# Side-chain substitutions in a nanobody against a DUF6471 protein

A largely helical surface that mixes aliphatic side chains with arginines, glutamines and exposed backbone poses a double problem: a binder must cover the nonpolar atoms without depriving the polar ones of hydrogen-bond partners. The target here is a DUF6471 domain-containing protein from Pseudomonadota, possibly a single domain of it. All structures are computed, and every effect on binding is a judgement from the modelled interface, not a measurement.

Target sequence: MVDWYQVAGNVLRAELARQGISYRQLATLLAGIGVSETQRSIANKMSRGSFSFAFFLQCMRALGRMDFRVDLTDIS

Starting nanobody: QVQLVESGGGLVQAGGSLRLSCAASGRTSNLKIMGWFRQAPGKEREFVAAINLIGGSTYYADSVKGRFTISRDNAKNTVYLQMNSLKPEDTAVYYCAANPSVDVPFEKSEYVLYWGQGTQVTVSS

Modelled complex:
Amino acid sequence: MVDWYQVAGNVLRAELARQGISYRQLATLLAGIGVSETQRSIANKMSRGSFSFAFFLQCMRALGRMDFRVDLTDIS
Amino acid sequence: QVQLVESGGGLVQAGGSLRLSCAASGRTSNLKIMGWFRQAPGKEREFVAAINLIGGSTYYADSVKGRFTISRDNAKNTVYLQMNSLKPEDTAVYYCAANPSVDVPFEKSEYVLYWGQGTQVTVSS
């Protein structure tokens, strides 16, 4: 059975890893677009995987991703 | 995971010119904006100029408009600041800066992720 919360967290963590951006750095960027998050709150959201799609979109915008595609073929 | 290295600083007489360079290395393909800040002793770091790496739009602080020009090497991850008509009040450490998003305000140093080590510019009267 697929843990979709873990999948969601992994998708966002993978993008951070691709850019080499820490949770502290993400918090800095999010603050710049008016989204107040702490490093700890981000870590909790990533661990639980239950963050809103709005939060995901805020992260993509803060990270400069103008396009994003989720590849679900390797989910197991 | 971006490194920025400035060069070209030095001592110059008022009215003179100087060209700063900033070479970016590491994960540079994610960068969307680069630019320059400066900090005089005892003052806050202030925005000088920026260039959007997508499309090439440029932005300047009012205090340097018409005197400074920011540009980039299209083939390299290098940004330049041509500083003309230098004044003693331009004396500062100049820092290269970069971010992965143009939606994050670049003019505010608190939202800048990547910084160089700085290069000293001294303008004598």

Numbering runs sequentially along each chain rather than following an antibody scheme. Substitutions are always in the binder, and each variant is built on and compared with the current lead, initially the starting nanobody.

## Asn30 to Ile and Val104 to Ile

Summary for this pair: a large predicted setback. In CDR1, Asn30 hydrogen-bonds to target Arg18, while Val104 in CDR3 rests against target Leu29. Isoleucine removes the polar amide of one and enlarges the other. The variant cannot be placed reliably, and either substitution could be responsible.

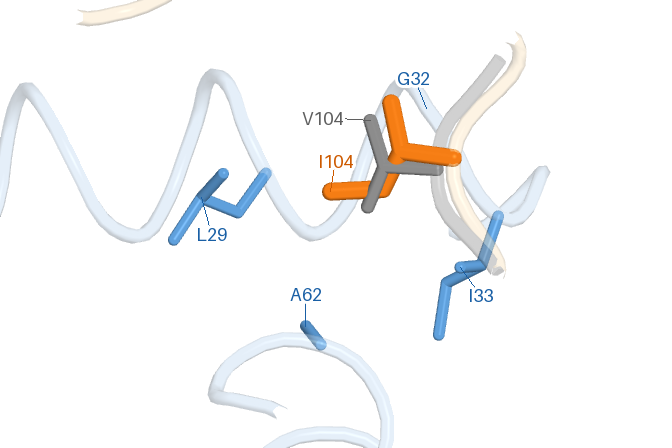
Val104 to Ile near target Leu29, Gly32, Ile33 and Ala62, with the old side chain gray, the new one orange and target residues blue. Only one of the repeated predictions is pictured each time, with dashes for its possible hydrogen bonds; the text goes by what most predictions agree on, which may be fewer bonds.

## Lys32 to Gln

Lys32 to Gln is predicted to improve binding. The CDR1 lysine only grazes target Gly64, whereas glutamine lies against it and hydrogen-bonds to its backbone. A shorter, neutral amide appears better suited to this exposed loop. The variant becomes the current lead.

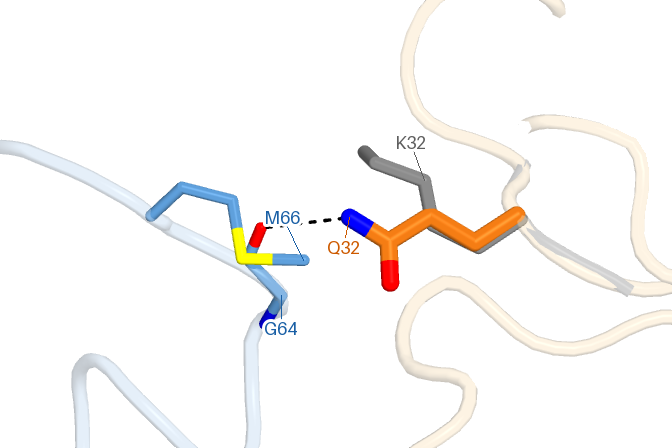
Lys32 to Gln beside target Gly64 and Met66.

## Arg27 to Gln, Asn99 to Tyr and Tyr111 to Phe

With these installed, the nanobody is expected to prove a far inferior binder. Arg27 in CDR1 hydrogen-bonds to the backbone of target Ala17. In CDR3, Asn99 brushes target Leu29 and Tyr111 covers target Ala31 and Gly32. No dependable complex emerges, so the effects of shorter reach, added bulk and a lost hydroxyl remain entangled.

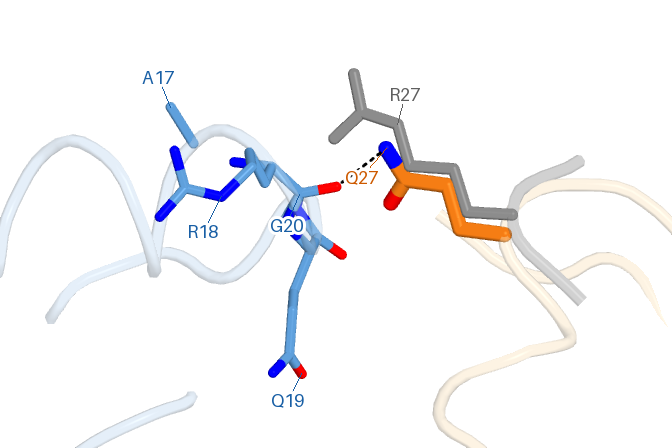
Arg27 to Gln near target Ala17, Arg18, Gln19 and Gly20.

## Leu113 to Trp

Summary for Leu113 to Trp: a major computed setback. This CDR3 leucine nestles among target Ile21, Gln25, Thr28 and Leu29. Tryptophan leaves the binding mode uncertain, plausibly because its indole is too large for that space.

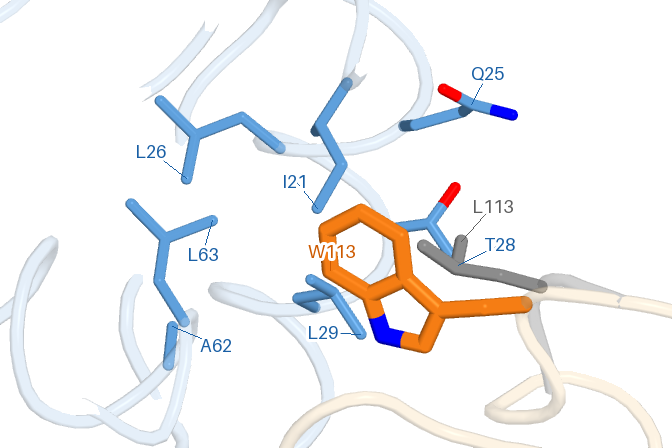
Leu113 to Trp, overlaid on the earlier pose, among target Ile21, Gln25, Thr28 and Leu29.

## Val102 to Pro

Val102 to Pro is expected to make little or no difference to binding. Neither residue keeps steady contact with the target from this CDR3 position. Binder Gln1 gains contact with target Gly20 without evident benefit, and the lead retains valine.

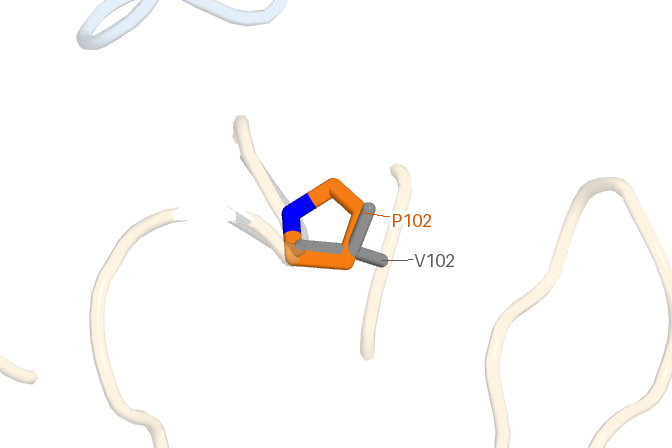
Val102 to Pro, with no target residue close enough to be drawn.

## Leu113 to Gln

With Gln113 installed, the model predicts a much inferior binder. Glutamine is near leucine in size but brings a polar amide to the patch around target Leu29, and no convincing complex forms. Together with the tryptophan result, this suggests that both size and nonpolar character matter here.

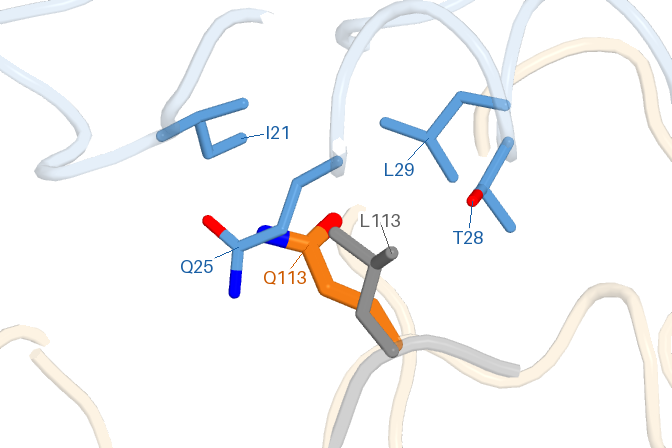
Leu113 to Gln, overlaid on the earlier pose, near target Ile21, Gln25, Thr28 and Leu29.

## Ser29 to Phe, Asn30 to Trp and Asp103 to Phe

Summary for this trio: a predicted improvement. Binder position 29 makes no lasting contact before or after. Trp30 still touches target Gln19, and now lies along target Arg18 and hydrogen-bonds to its backbone. In CDR3, Phe103 gives up the aspartate's salt bridge to target Arg61 but covers Arg61, Gly64 and Met66. Binder Ser101 also gains contact with target Leu63 and a hydrogen bond to the Gly64 backbone.

Aromatic rings can lie well against arginine and methionine, which may explain the gain, though no substitution is isolated. All three enter the current lead.

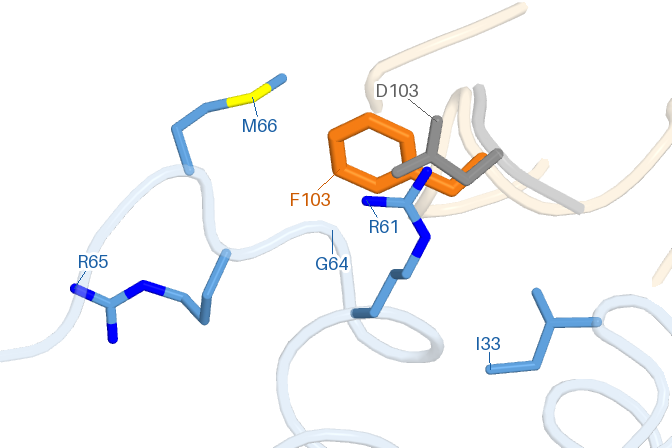
Asp103 to Phe near target Arg61, Gly64 and Met66.

## Val104 to Ala and Tyr114 to Leu

These substitutions are predicted to impair binding severely. Ala104 touches target Gly32 instead of Leu29, and binder Pro100 also loses Leu29. Leu114, in CDR3, gives up the tyrosine's faint contacts around target Gln19 and Ile21. Binder Ser101 gains a hydrogen bond to the target's Ala62 backbone, which apparently cannot offset the reduced nonpolar contact.

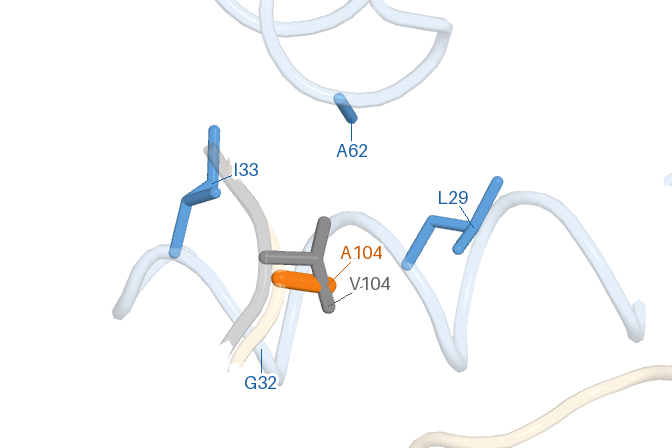
Val104 to Ala near target Leu29, Gly32, Ile33 and Ala62.

## Arg27 to Tyr, Tyr111 to Asp and Tyr114 to Asn

With these installed, a far inferior binder is predicted. The variant gives up the arginine that hydrogen-bonds to the backbone of target Ala17 and Arg18, along with two CDR3 rings. Aspartate seems a poor cover for target Ala31 and Gly32, but the unresolved complex cannot confirm this.

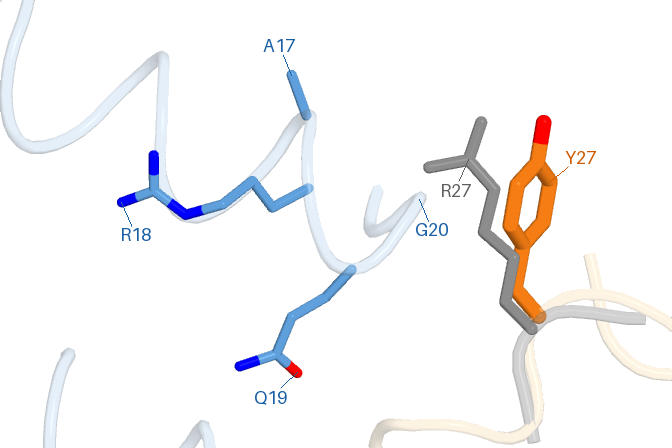
Arg27 to Tyr, overlaid on the earlier pose, near target Ala17, Arg18, Gln19 and Gly20.

## Ser101 to Ala, Val104 to Pro and Leu113 to Thr

Summary for this set: a severe modelled setback, with no trustworthy placement. Ser101 hydrogen-bonds to the backbone of target Arg61 and Gly64, and alanine lacks its hydroxyl. The other substitutions alter residues that enclose target Leu29, so several losses may be compounded.

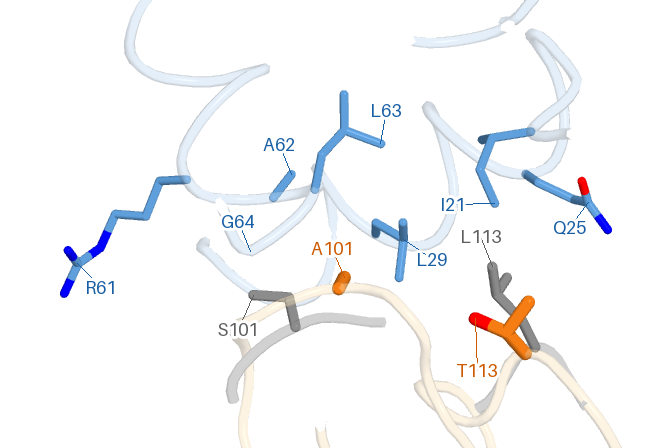
Ser101 to Ala and Leu113 to Thr, overlaid on the earlier pose, near target Leu29, Arg61 and Gly64.

## Trp30 to His and Gln32 to His

The two histidines are expected to weaken binding greatly. Trp30 and Gln32 hydrogen-bond to the backbone of target Arg18 and Gly64, respectively. Imidazole can also donate hydrogen bonds, but perhaps not with the same geometry, and the model finds no secure arrangement.

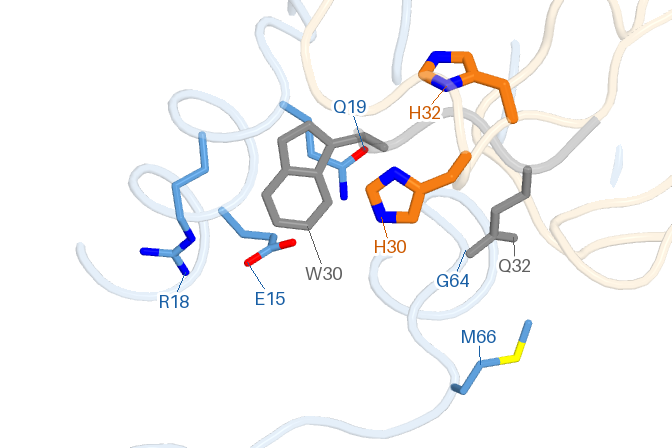
Trp30 to His and Gln32 to His, overlaid on the earlier pose, near target Arg18, Gln19 and Gly64.

## Asn99 to Arg, Phe103 to Tyr and Tyr111 to Arg

With these installed, the design is expected to be a much inferior binder. Arginines replace residues beside target Leu29, Ala31 and Gly32, and the ring at target Arg61 gains a hydroxyl. Positive charge may suit these nonpolar surfaces poorly, although the placement is too uncertain to assign a cause.

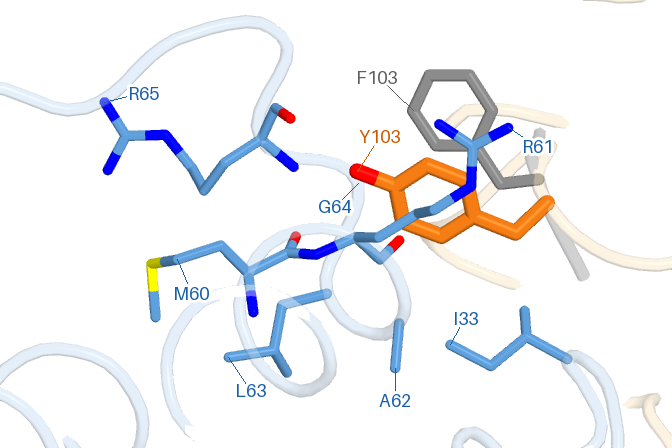
Phe103 to Tyr, overlaid on the earlier pose, near target Arg61, Gly64 and Arg65.

## Ile54 to Ser, Val102 to Pro and Phe103 to Asp

Summary for these three: a large predicted setback. Ser54, in CDR2, and Pro102 lose slight contacts with target Met66. Asp103 restores the salt bridge to target Arg61 but abandons Gly64 and Met66, and binder Ser101 loses its hold on target Leu63 and Gly64. Since Pro102 was neutral in an earlier lead, the result points tentatively to the value of Phe103.

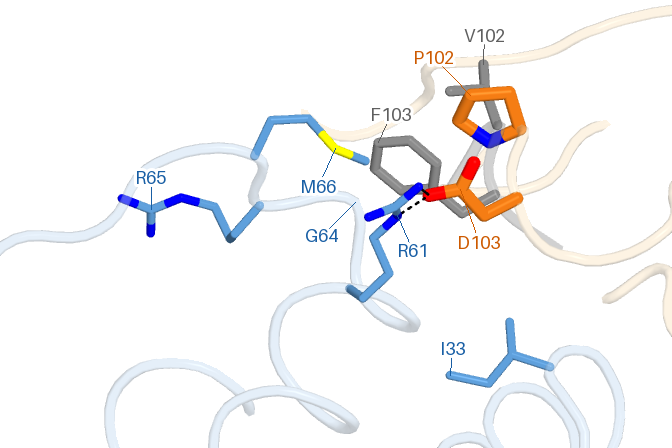
Phe103 to Asp and Val102 to Pro, shown with target Arg61, Gly64 and Met66.

## Gly55 to Asp and Glu110 to Gln

This pair is predicted to improve binding. Position 55 in CDR2 has no steady target contact either way, and Gln110 in CDR3 skims target Thr28 just as glutamate does. The contacts do not explain the gain. Both substitutions pass into the current lead.

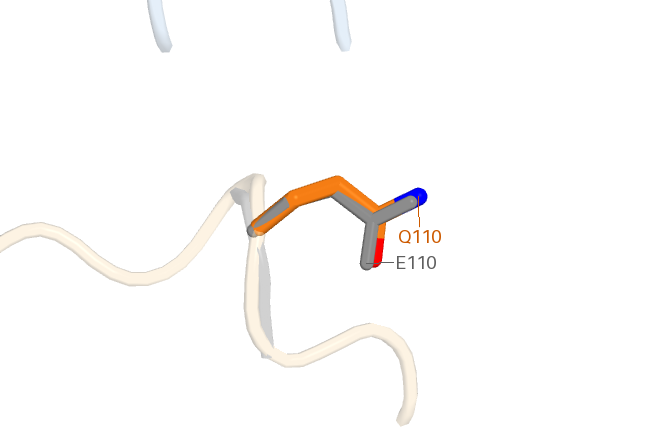
Glu110 to Gln, with no target residue near enough to be drawn.

## Trp30 to Gln, Pro100 to Trp and Val104 to Met

With these installed, the computed result is a far inferior binder without a well-defined complex. Gln30 removes the ring lying on target Arg18 and Gln19. Trp100 and Met104 replace compact residues against target Leu29 and may crowd it.

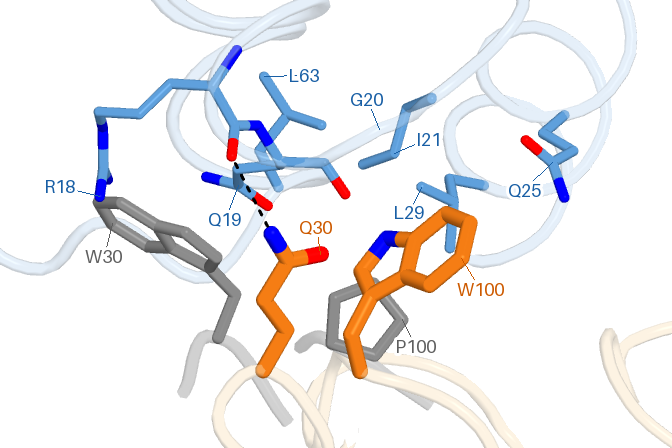
Pro100 to Trp and Trp30 to Gln near target Arg18, Gln19 and Leu29.

## Asn99 to Ser and Phe103 to Trp

Summary for this pair: a predicted setback. Ser99 still brushes target Leu29, and Trp103 meets target Arg61, Gly64 and Met66 as phenylalanine does. Binder Ser101, however, loses contact with target Leu63, suggesting that either substitution may shift the loop.

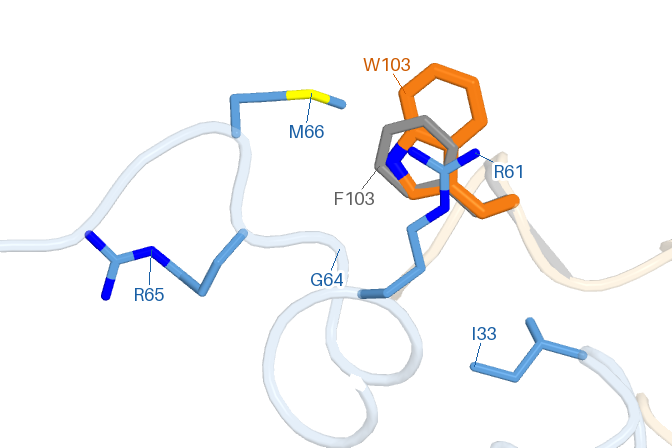
Phe103 to Trp near target Arg61, Gly64 and Met66.

## Ser101 to Asn, Phe103 to Lys and Tyr114 to Gly

This combination is expected to impair binding severely. Asparagine enlarges the residue bonded to the target's Arg61 backbone, lysine puts like charge near that arginine, and glycine removes a peripheral ring. Any of these could underlie the lack of a credible complex.

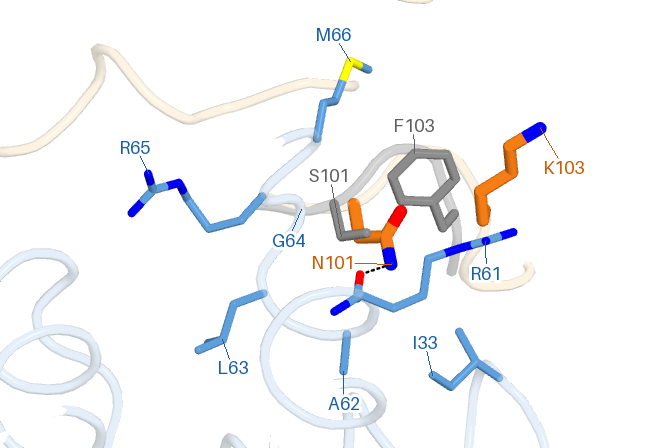
Ser101 to Asn and Phe103 to Lys near target Arg61, Leu63, Gly64 and Met66.

## Tyr111 to Gln and Tyr114 to Arg

With both installed, the nanobody is predicted to be a far inferior binder, and its position becomes uncertain. The small target residues Ala31 and Gly32 plausibly favor the flat ring of Tyr111 over a flexible amide. Arg114 may also contribute, although the tyrosine it replaces only skirts the target.

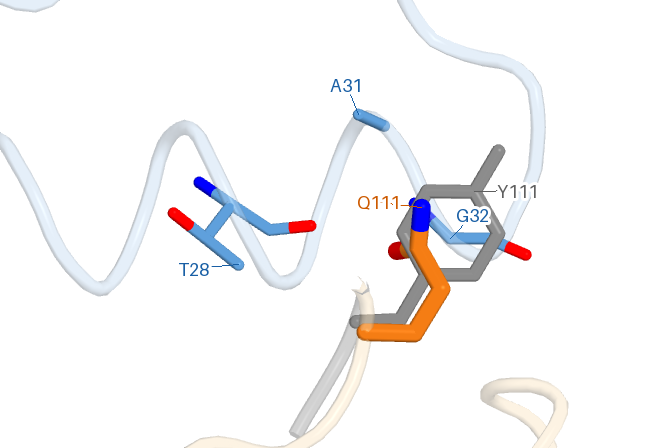
Tyr111 to Gln near target Thr28, Ala31 and Gly32.

## Asn99 to Trp

Summary for Asn99 to Trp: a large computed setback. Tryptophan loses the asparagine's light contact with target Leu29, and binder Ser101 loses target Leu63. Such small changes hardly account for the penalty, so position 99 may help to shape CDR3.

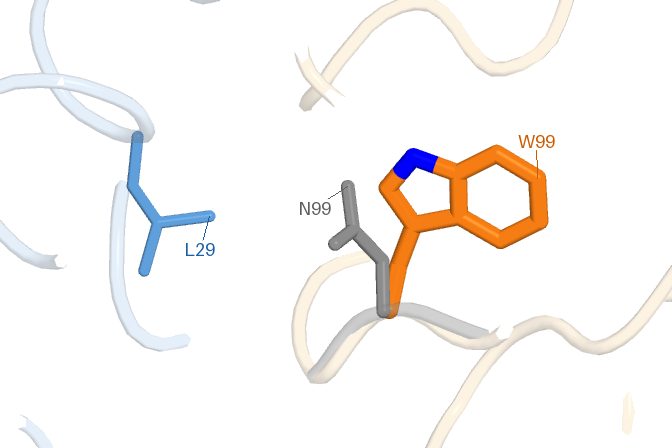
Asn99 to Trp beside target Leu29.

## The resulting design

The best design carries Ser29 to Phe, Asn30 to Trp, Lys32 to Gln, Gly55 to Asp, Asp103 to Phe and Glu110 to Gln. It is predicted to bind far better than the starting nanobody, through a confidently modelled interface.

Final sequence: QVQLVESGGGLVQAGGSLRLSCAASGRTFWLQIMGWFRQAPGKEREFVAAINLIDGSTYYADSVKGRFTISRDNAKNTVYLQMNSLKPEDTAVYYCAANPSVFVPFEKSQYVLYWGQGTQVTVSS

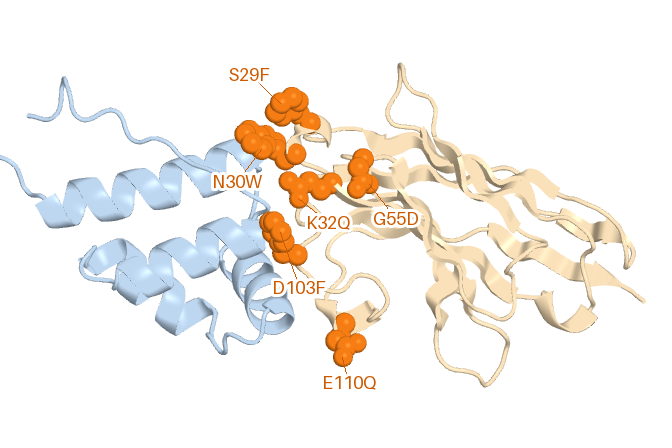
The final complex, with the target pale blue, the binder pale orange and side chains that differ from the start as orange spheres.

## What this target asks of a binder

The predictions favor compact nonpolar residues around target Leu29, supplied by binder Pro100, Val104 and Leu113, with Pro105 and the ring of Tyr111 covering the target's Ala31–Gly32 patch. They also favor hydrogen bonds to the target backbone: from binder Arg27 and Trp30 around Ala17 and Arg18, from Ser101 to Arg61, and from Gln32 to Gly64. At binder position 103, a phenylalanine spanning target Arg61, Gly64 and Met66 appears preferable to a salt bridge.

The predictions argue most clearly against a bulky or polar replacement for Leu113 and a large ring at position 99. Every variant altering Arg27, Ser101, Val104, Tyr111 or Tyr114 is also predicted to bind far worse, but those substitutions come only in combinations, so the case for keeping each residue is less certain.